The starting design was a largely helical minibinder of 93 residues, and modelling found no reliable way to seat it on its target, a cytochrome c from Alphaproteobacteria. All structures and changes in binding described here were computed, and none was confirmed by measurement.

Target sequence: MKRPAMILLATAFCTPVSADDLVSRGRDIAELNCSPCHAVSATDTSKHPEAPPMRDLAKRYPLDALEEAFVEGIYSGHPDMPEFKATSEQVEALLAYLDTIQTP

Starting binder: SKREEVRAAFRLGQKLYERLMEQMRRTGSRSPDLEGMDLTEEDREALRRLEELRKRYSREEIIEAAREDPELKDPEAIYFGLAAVIRKLKRRQ

Computed backbone of the complex, before any changes:
């Protein structure tokens, strides 16, 4: 009565990233990197009076124009805003979140 | 000079930027549809001029020079709008 130990092969299924998961990751990035100065949600107020709420960005730019800015590093010309550089994956998540909060 | 080159590029580029924003307002989209947009000769010239400037000057230098022109409403937005078009066109290649 000898049974070999059954090795459970965990099949590594990469679960597809859902839209909600990507948006949630983008929210976390915005809260960590932008919220010290910017309003990063639909209803909050920017802590810095010269930092525009991020829900208003599409009024000034095509939203995908920010991909260029974030990947290459942007300095907004404001001395208090640190340079923010992001990986392409971080930018994708951030833009997915920002898209959910833009106002008409 | 740098100032004159930037002025020429951005005055042409402002027209393209305005058409991008109008398309997005009209369609409700947050991204321009370049396949449905006919780029004019002026648009292509603005893009070429910006690409040449970017070879010689930093982004900050270009935007700062553009801010000296009172006829340009939003030099930073114009710069990034045009840069996004350049990037989209290169992705098609």
């Amino acid at each position: 009565m000898k049974r070999p130990a059954m090795i459970l092969l965990a099949t590594a299924f990469c679960t597809p990233v859902s839209a909600d998961d990507l948006v949630s990751r983008g929210r976390d990035i915005a809260e960590l990197n932008c919220s010290p100065c910017h309003a990063v949600s639909a209803t909050d107020t920017s802590k810095h009076p010269e930092a525009p709420p991020m829900r208003d960005l599409a009024k000034r730019y095509p939203l995908d124009a920010l991909e260029e800015a974030f990947v290459e590093g942007i300095y907004s010309g404001h001395p208090d805003m640190p340079e923010f550089k992001a990986t392409s994956e971080q930018v994708e998540a951030l833009l997915a979140y920002l898209d959910t909060i833009q106002t008409p | 000079s740098k100032r004159e080159e930037v002025r020429a590029a951005f005055r042409l580029g402002q027209k393209l930027y305005e058409r991008l924003m109008e398309q997005m307002r009209r369609t409700g989209s947050r991204s321009p549809d370049l396949e449905g947009m006919d780029l004019t000769e002026e648009d292509r010239e603005a893009l070429r001029r910006l690409e040449e400037l970017r070879k010689r000057y930093s982004r900050e230098e270009i935007i700062e020079a553009a801010r000296e022109d009172p006829e340009l409403k939003d030099p930073e937005a114009i710069y990034f709008g045009l840069a996004a078009v350049i990037r989209k066109l290169k992705r098609r290649q």

## Trial 1: R67L

R67L left predicted affinity about level with that of the reference, the best design so far and at this point the starting one. Neither arginine nor leucine at this site in binder helix 3 gave a dependable pose from which to read contacts. The swap was dropped.

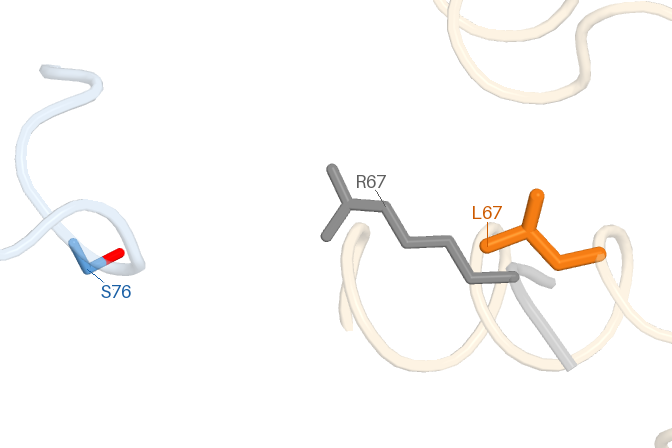
R67L near target Ser76, with the old side chain in gray, the new one in orange and target residues in blue. Only one of the repeated predictions is pictured each time, with dashes for its possible hydrogen bonds; a bond that most other predictions lack is treated as absent in the text.

## Trial 2: S31N

The S31N variant's affinity was estimated to be higher, and it became the reference. The binder now had a defined pose, with its loop residue Asn31 resting against target Asp64 and hydrogen-bonding to the backbone there and at Leu63. Asparagine's amide probably reached groups that serine's shorter side chain could not.

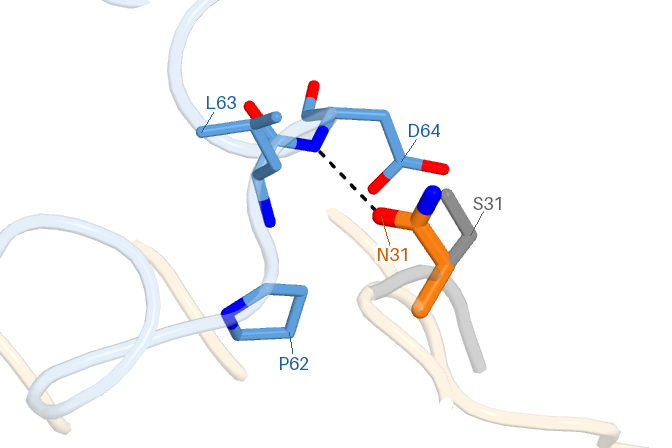
S31N beside target Pro62, Leu63 and Asp64.

## Trial 3: R91E

R91E was worth a look because it reversed a charge without moving predicted binding. This binder loop position lost its salt bridge to target Glu67. New contacts elsewhere, including a bridge from binder Arg59 to target Glu72, may have compensated. The reference stood.

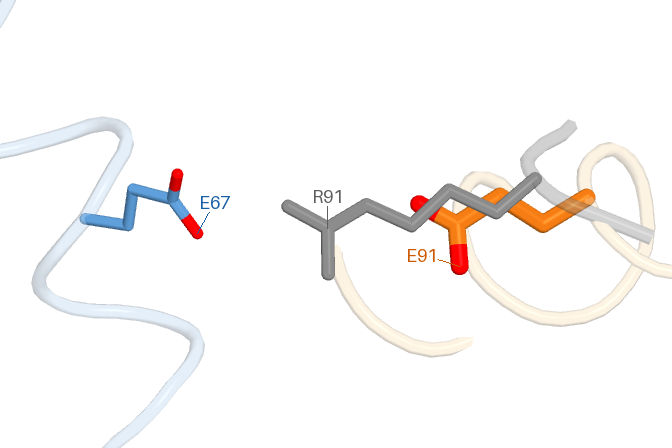
R91E with target Glu67.

## Trial 4: M21Y, R54H and R87H

With M21Y, R54H and R87H, predicted affinity was greatly diminished, and the set was discarded. Binder Met21 in helix 1 had lain against target Arg60 and Tyr61, while Arg54 and Arg87, in binder helices 2 and 4, paired with target Glu68. The variant had no reliable pose. Shorter, mostly neutral histidines or a bulky tyrosine could each have been responsible.

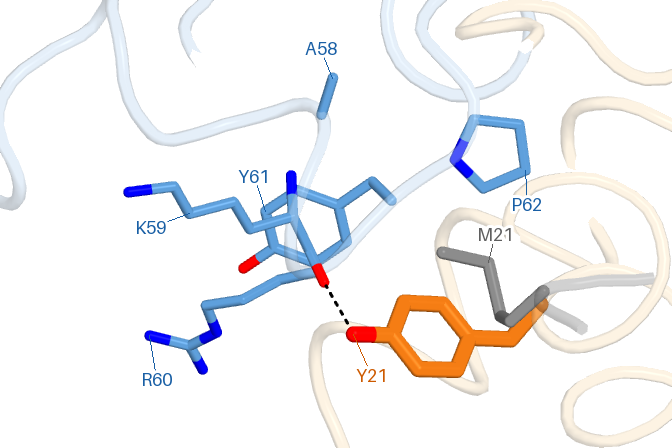
M21Y near target Arg60, Tyr61 and Pro62.

## Trial 5: A77P

The A77P variant was estimated to bind more tightly than the reference and replaced it. In binder helix 4, alanine had only grazed target Arg60 and Tyr61, whereas proline settled against both. Its compact ring probably filled the space better, although binder Glu76 lost its salt bridge to that arginine.

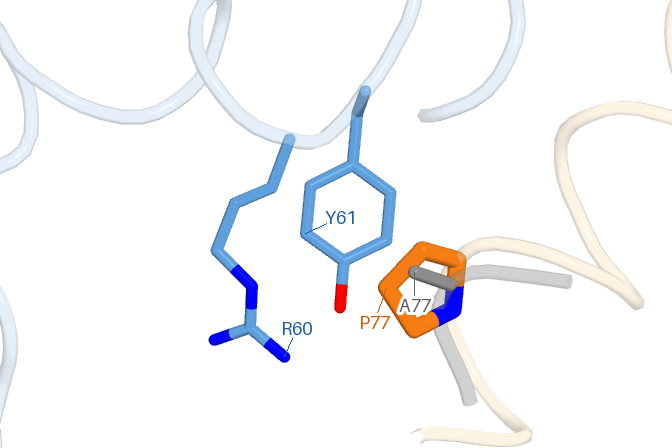
A77P beside target Arg60 and Tyr61.

## Trial 6: N31D and F80Y

N31D with F80Y merited a look because the pair impaired predicted binding, and neither was kept. Binder Asp31 lost the amide's backbone hydrogen bonds and put a negative charge beside target Asp64. In helix 4, binder Tyr80 reached target Ile74 and hydrogen-bonded to the Tyr75 backbone. The aspartate seemed the likelier liability, though it was not tested alone.

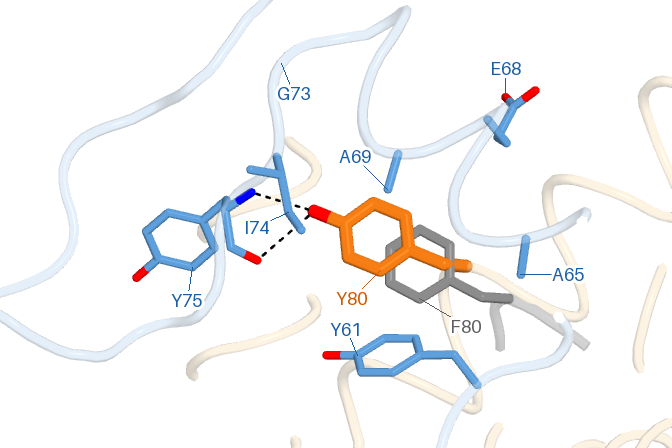
F80Y among target Tyr61, Ala69, Ile74 and Tyr75.

## Trial 7: Y17W

After Y17W, computed affinity fell below that of the reference, which stayed in place. Tyr17 in binder helix 1 had leaned on target Arg60 and hydrogen-bonded to its backbone. Tryptophan left the pose uncertain, perhaps because it is larger and lacks the hydroxyl.

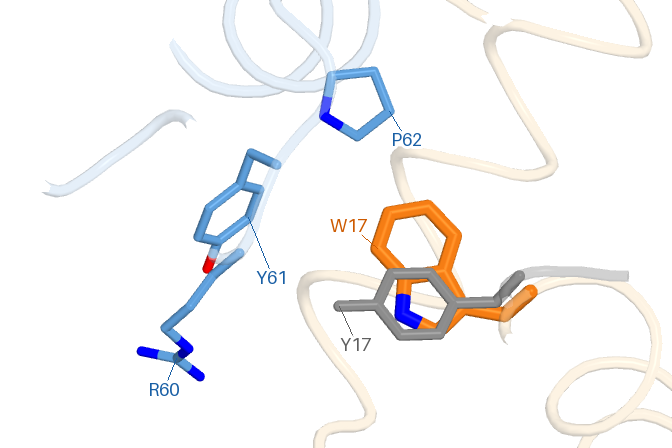
Y17W near target Arg60, Tyr61 and Pro62.

## Trial 8: F80V

The F80V variant's estimated affinity was close to that of the reference, and it was set aside. Binder Phe80 had covered target Tyr61, Glu68 and Ala69, while the smaller valine met Tyr61 and Ala65. An aromatic ring appeared dispensable, possibly because binder Glu76 gained contact with target Tyr61.

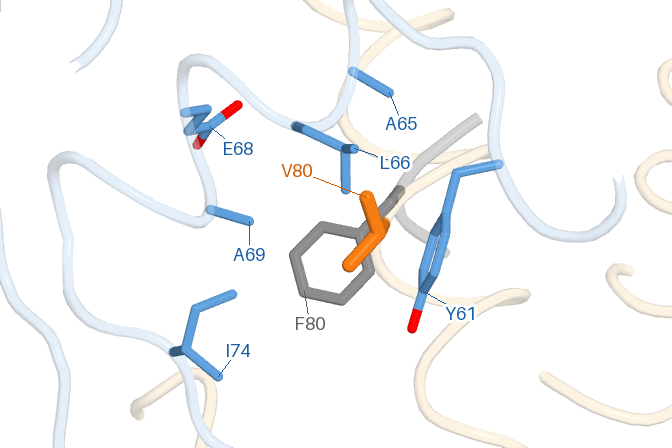
F80V among target Tyr61, Ala65, Glu68 and Ala69.

## Trial 9: Y17D

Y17D was instructive because it weakened predicted binding, and the tyrosine was retained. Binder Asp17 made no lasting contact, despite carrying a charge opposite to that of target Arg60. Together with the tryptophan result, this suggested that the site favored tyrosine's particular reach and hydrogen-bond donor.

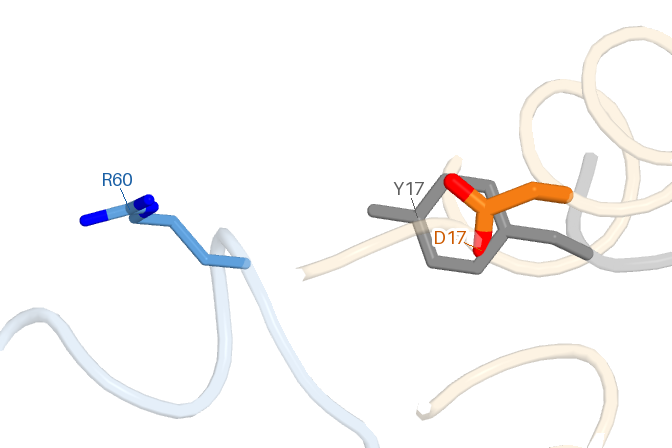
Y17D with target Arg60.

## Trial 10: L72V, F80Y and G81S

With L72V, F80Y and G81S, predicted affinity improved, and all three entered the reference. Binder Tyr80 lay across target Ala65, Glu68 and Ala69. Its neighbor Ser81 pressed on target Pro62, which glycine had scarcely reached, while binder loop position 72 made no steady contact before or after. Closer packing along helix 4 was a plausible cause, but no single swap could be credited.

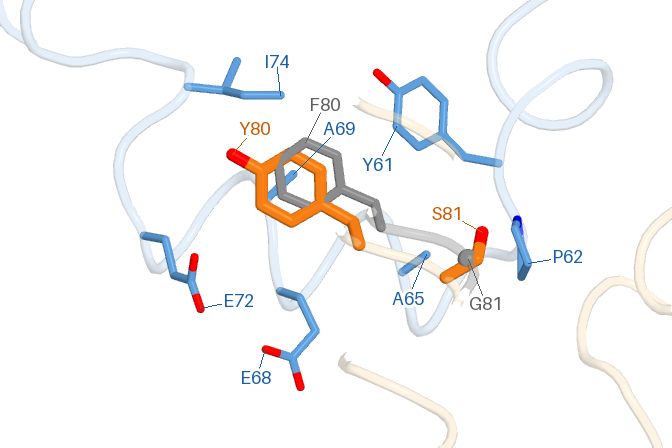
F80Y and G81S near target Pro62, Ala65, Glu68 and Ala69.

## Trial 11: R30I, R59F and D74S

The variant carrying R30I, R59F and D74S was estimated to bind far more weakly than the reference and was rejected. In the binder's loops, Ile30 kept the backbone hydrogen bond to target Leu63 but lost the salt bridge to Asp99, and Ser74 gave up the bridge to target Arg60. In binder helix 3, Phe59 exchanged a hydrogen bond to the target's Glu72 backbone for contact with Tyr75. The added nonpolar packing apparently could not replace the polar pairings.

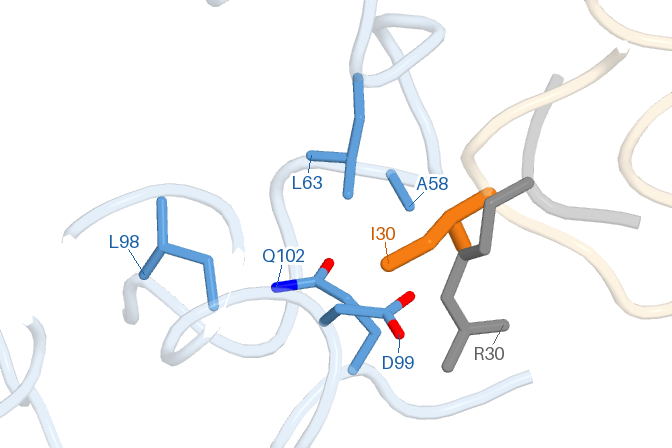
R30I beside target Leu63, Asp99 and Gln102.

## Trial 12: E60K

E60K was worth a look because it hardly moved predicted binding. In binder helix 3, lysine lay against target Tyr75, where glutamate had made no stable contact. The extra contact brought no evident benefit, and the swap was not carried forward.

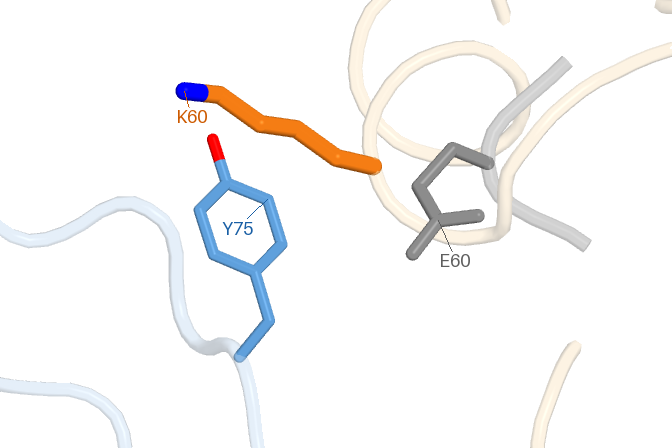
E60K with target Tyr75.

## Trial 13: M21I and P77K

With M21I and P77K, modelled affinity dropped far below that of the reference, and both were abandoned. Binder Ile21 still touched target Pro62 but lost methionine's contact with Arg60. Binder Lys77 placed a positive charge beside that same arginine, whose salt bridge to binder Asp74 disappeared. Repulsion and poorer packing may both have contributed.

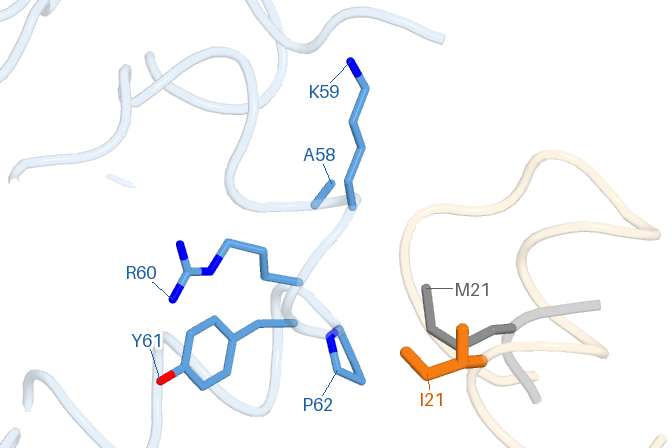
M21I near target Arg60, Tyr61 and Pro62.

## Trial 14: A65L

The A65L variant's affinity was estimated to be near that of the reference, which was retained. Neither side chain at this position in binder helix 3 engaged the target consistently, so the extra bulk presumably had nothing to act on.

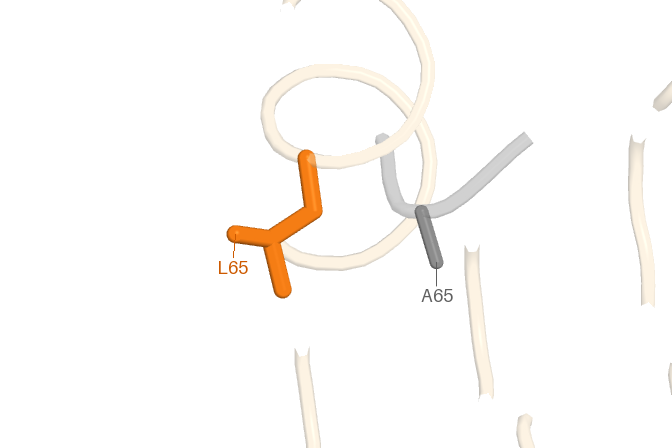
A65L, with no target residue close enough to be drawn.

## Trial 15: A83M and R87V

A83M with R87V deserved a look because predicted binding stayed about the same, though neither was adopted. In binder helix 4, Met83 lost alanine's contact with target Glu68, and Val87 replaced a salt bridge to that glutamate with simple packing. The bridge seemed expendable here, at least in this combination.

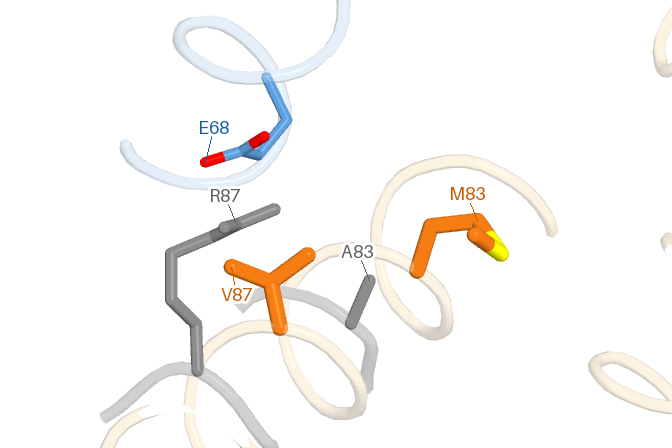
R87V and A83M with target Glu68.

## Trial 16: R59K and E76I

With R59K and E76I, predicted affinity rose above that of the reference, and both were kept. Binder Lys59 hydrogen-bonded to the target backbone at Gly73 instead of Glu72 and lay along Tyr75. In helix 4, binder Ile76 met target Ser76, whereas glutamate had only brushed Tyr61. Binder Tyr80 also gained contact with target Ile74. A better fit to this target loop was a likely explanation, though the swaps were not separated.

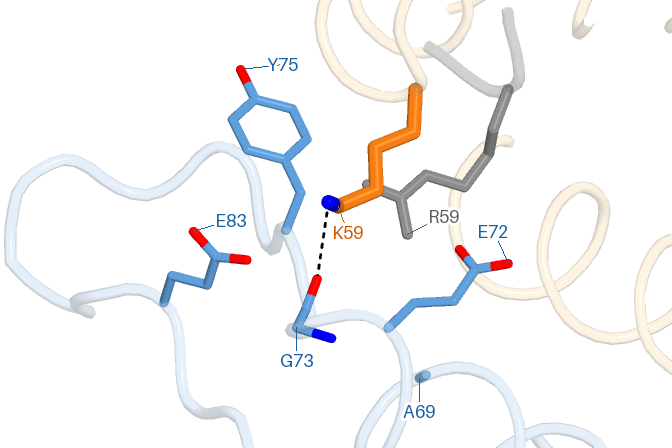
R59K near target Glu72, Gly73 and Tyr75.

## The design and its interface

The best design carried S31N, R59K, L72V, E76I, A77P, F80Y and G81S. It had a confidently modelled interface and was predicted to bind far better than the starting design.

Final binder: SKREEVRAAFRLGQKLYERLMEQMRRTGSRNPDLEGMDLTEEDREALRRLEELRKRYSKEEIIEAAREDPEVKDPIPIYYSLAAVIRKLKRRQ

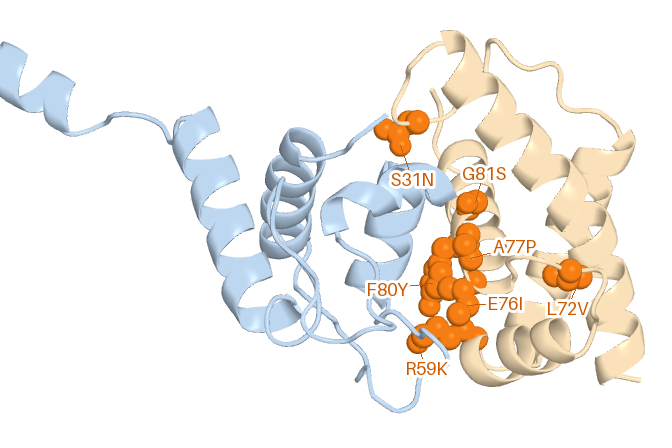
The whole final complex, with the target in pale blue, the binder in pale orange and side chains that differ from the start as orange spheres.

Around target Arg60, Tyr61 and Pro62, the predictions favored close packing by uncharged binder residues (Met21, Pro77 and Ser81), with Tyr17 supplying a hydrogen bond and Asp74 a countercharge. At target Leu63 and Asp64, they favored a neutral amide at binder position 31, beside an Arg30 that paired with target Asp99. Single swaps supported Tyr17, Asn31 and Pro77, while the other preferences rested on grouped swaps and modelled contacts.

The target's acidic Asp64, Glu67, Glu68 and Glu72 were met by binder Arg54, Arg87 and Lys88, although not every salt bridge appeared necessary. The target loop from Gly73 to Ser76 suited a mixture of packing and backbone hydrogen bonds, provided by binder Lys59, Ile76 and Tyr80.

The predictions disfavored replacing binder Tyr17 with tryptophan or aspartate. They also went against variants that placed like charges beside target Arg60 or Asp64, or that removed several charged partners at once. Added hydrophobic bulk away from the interface brought no predicted gain.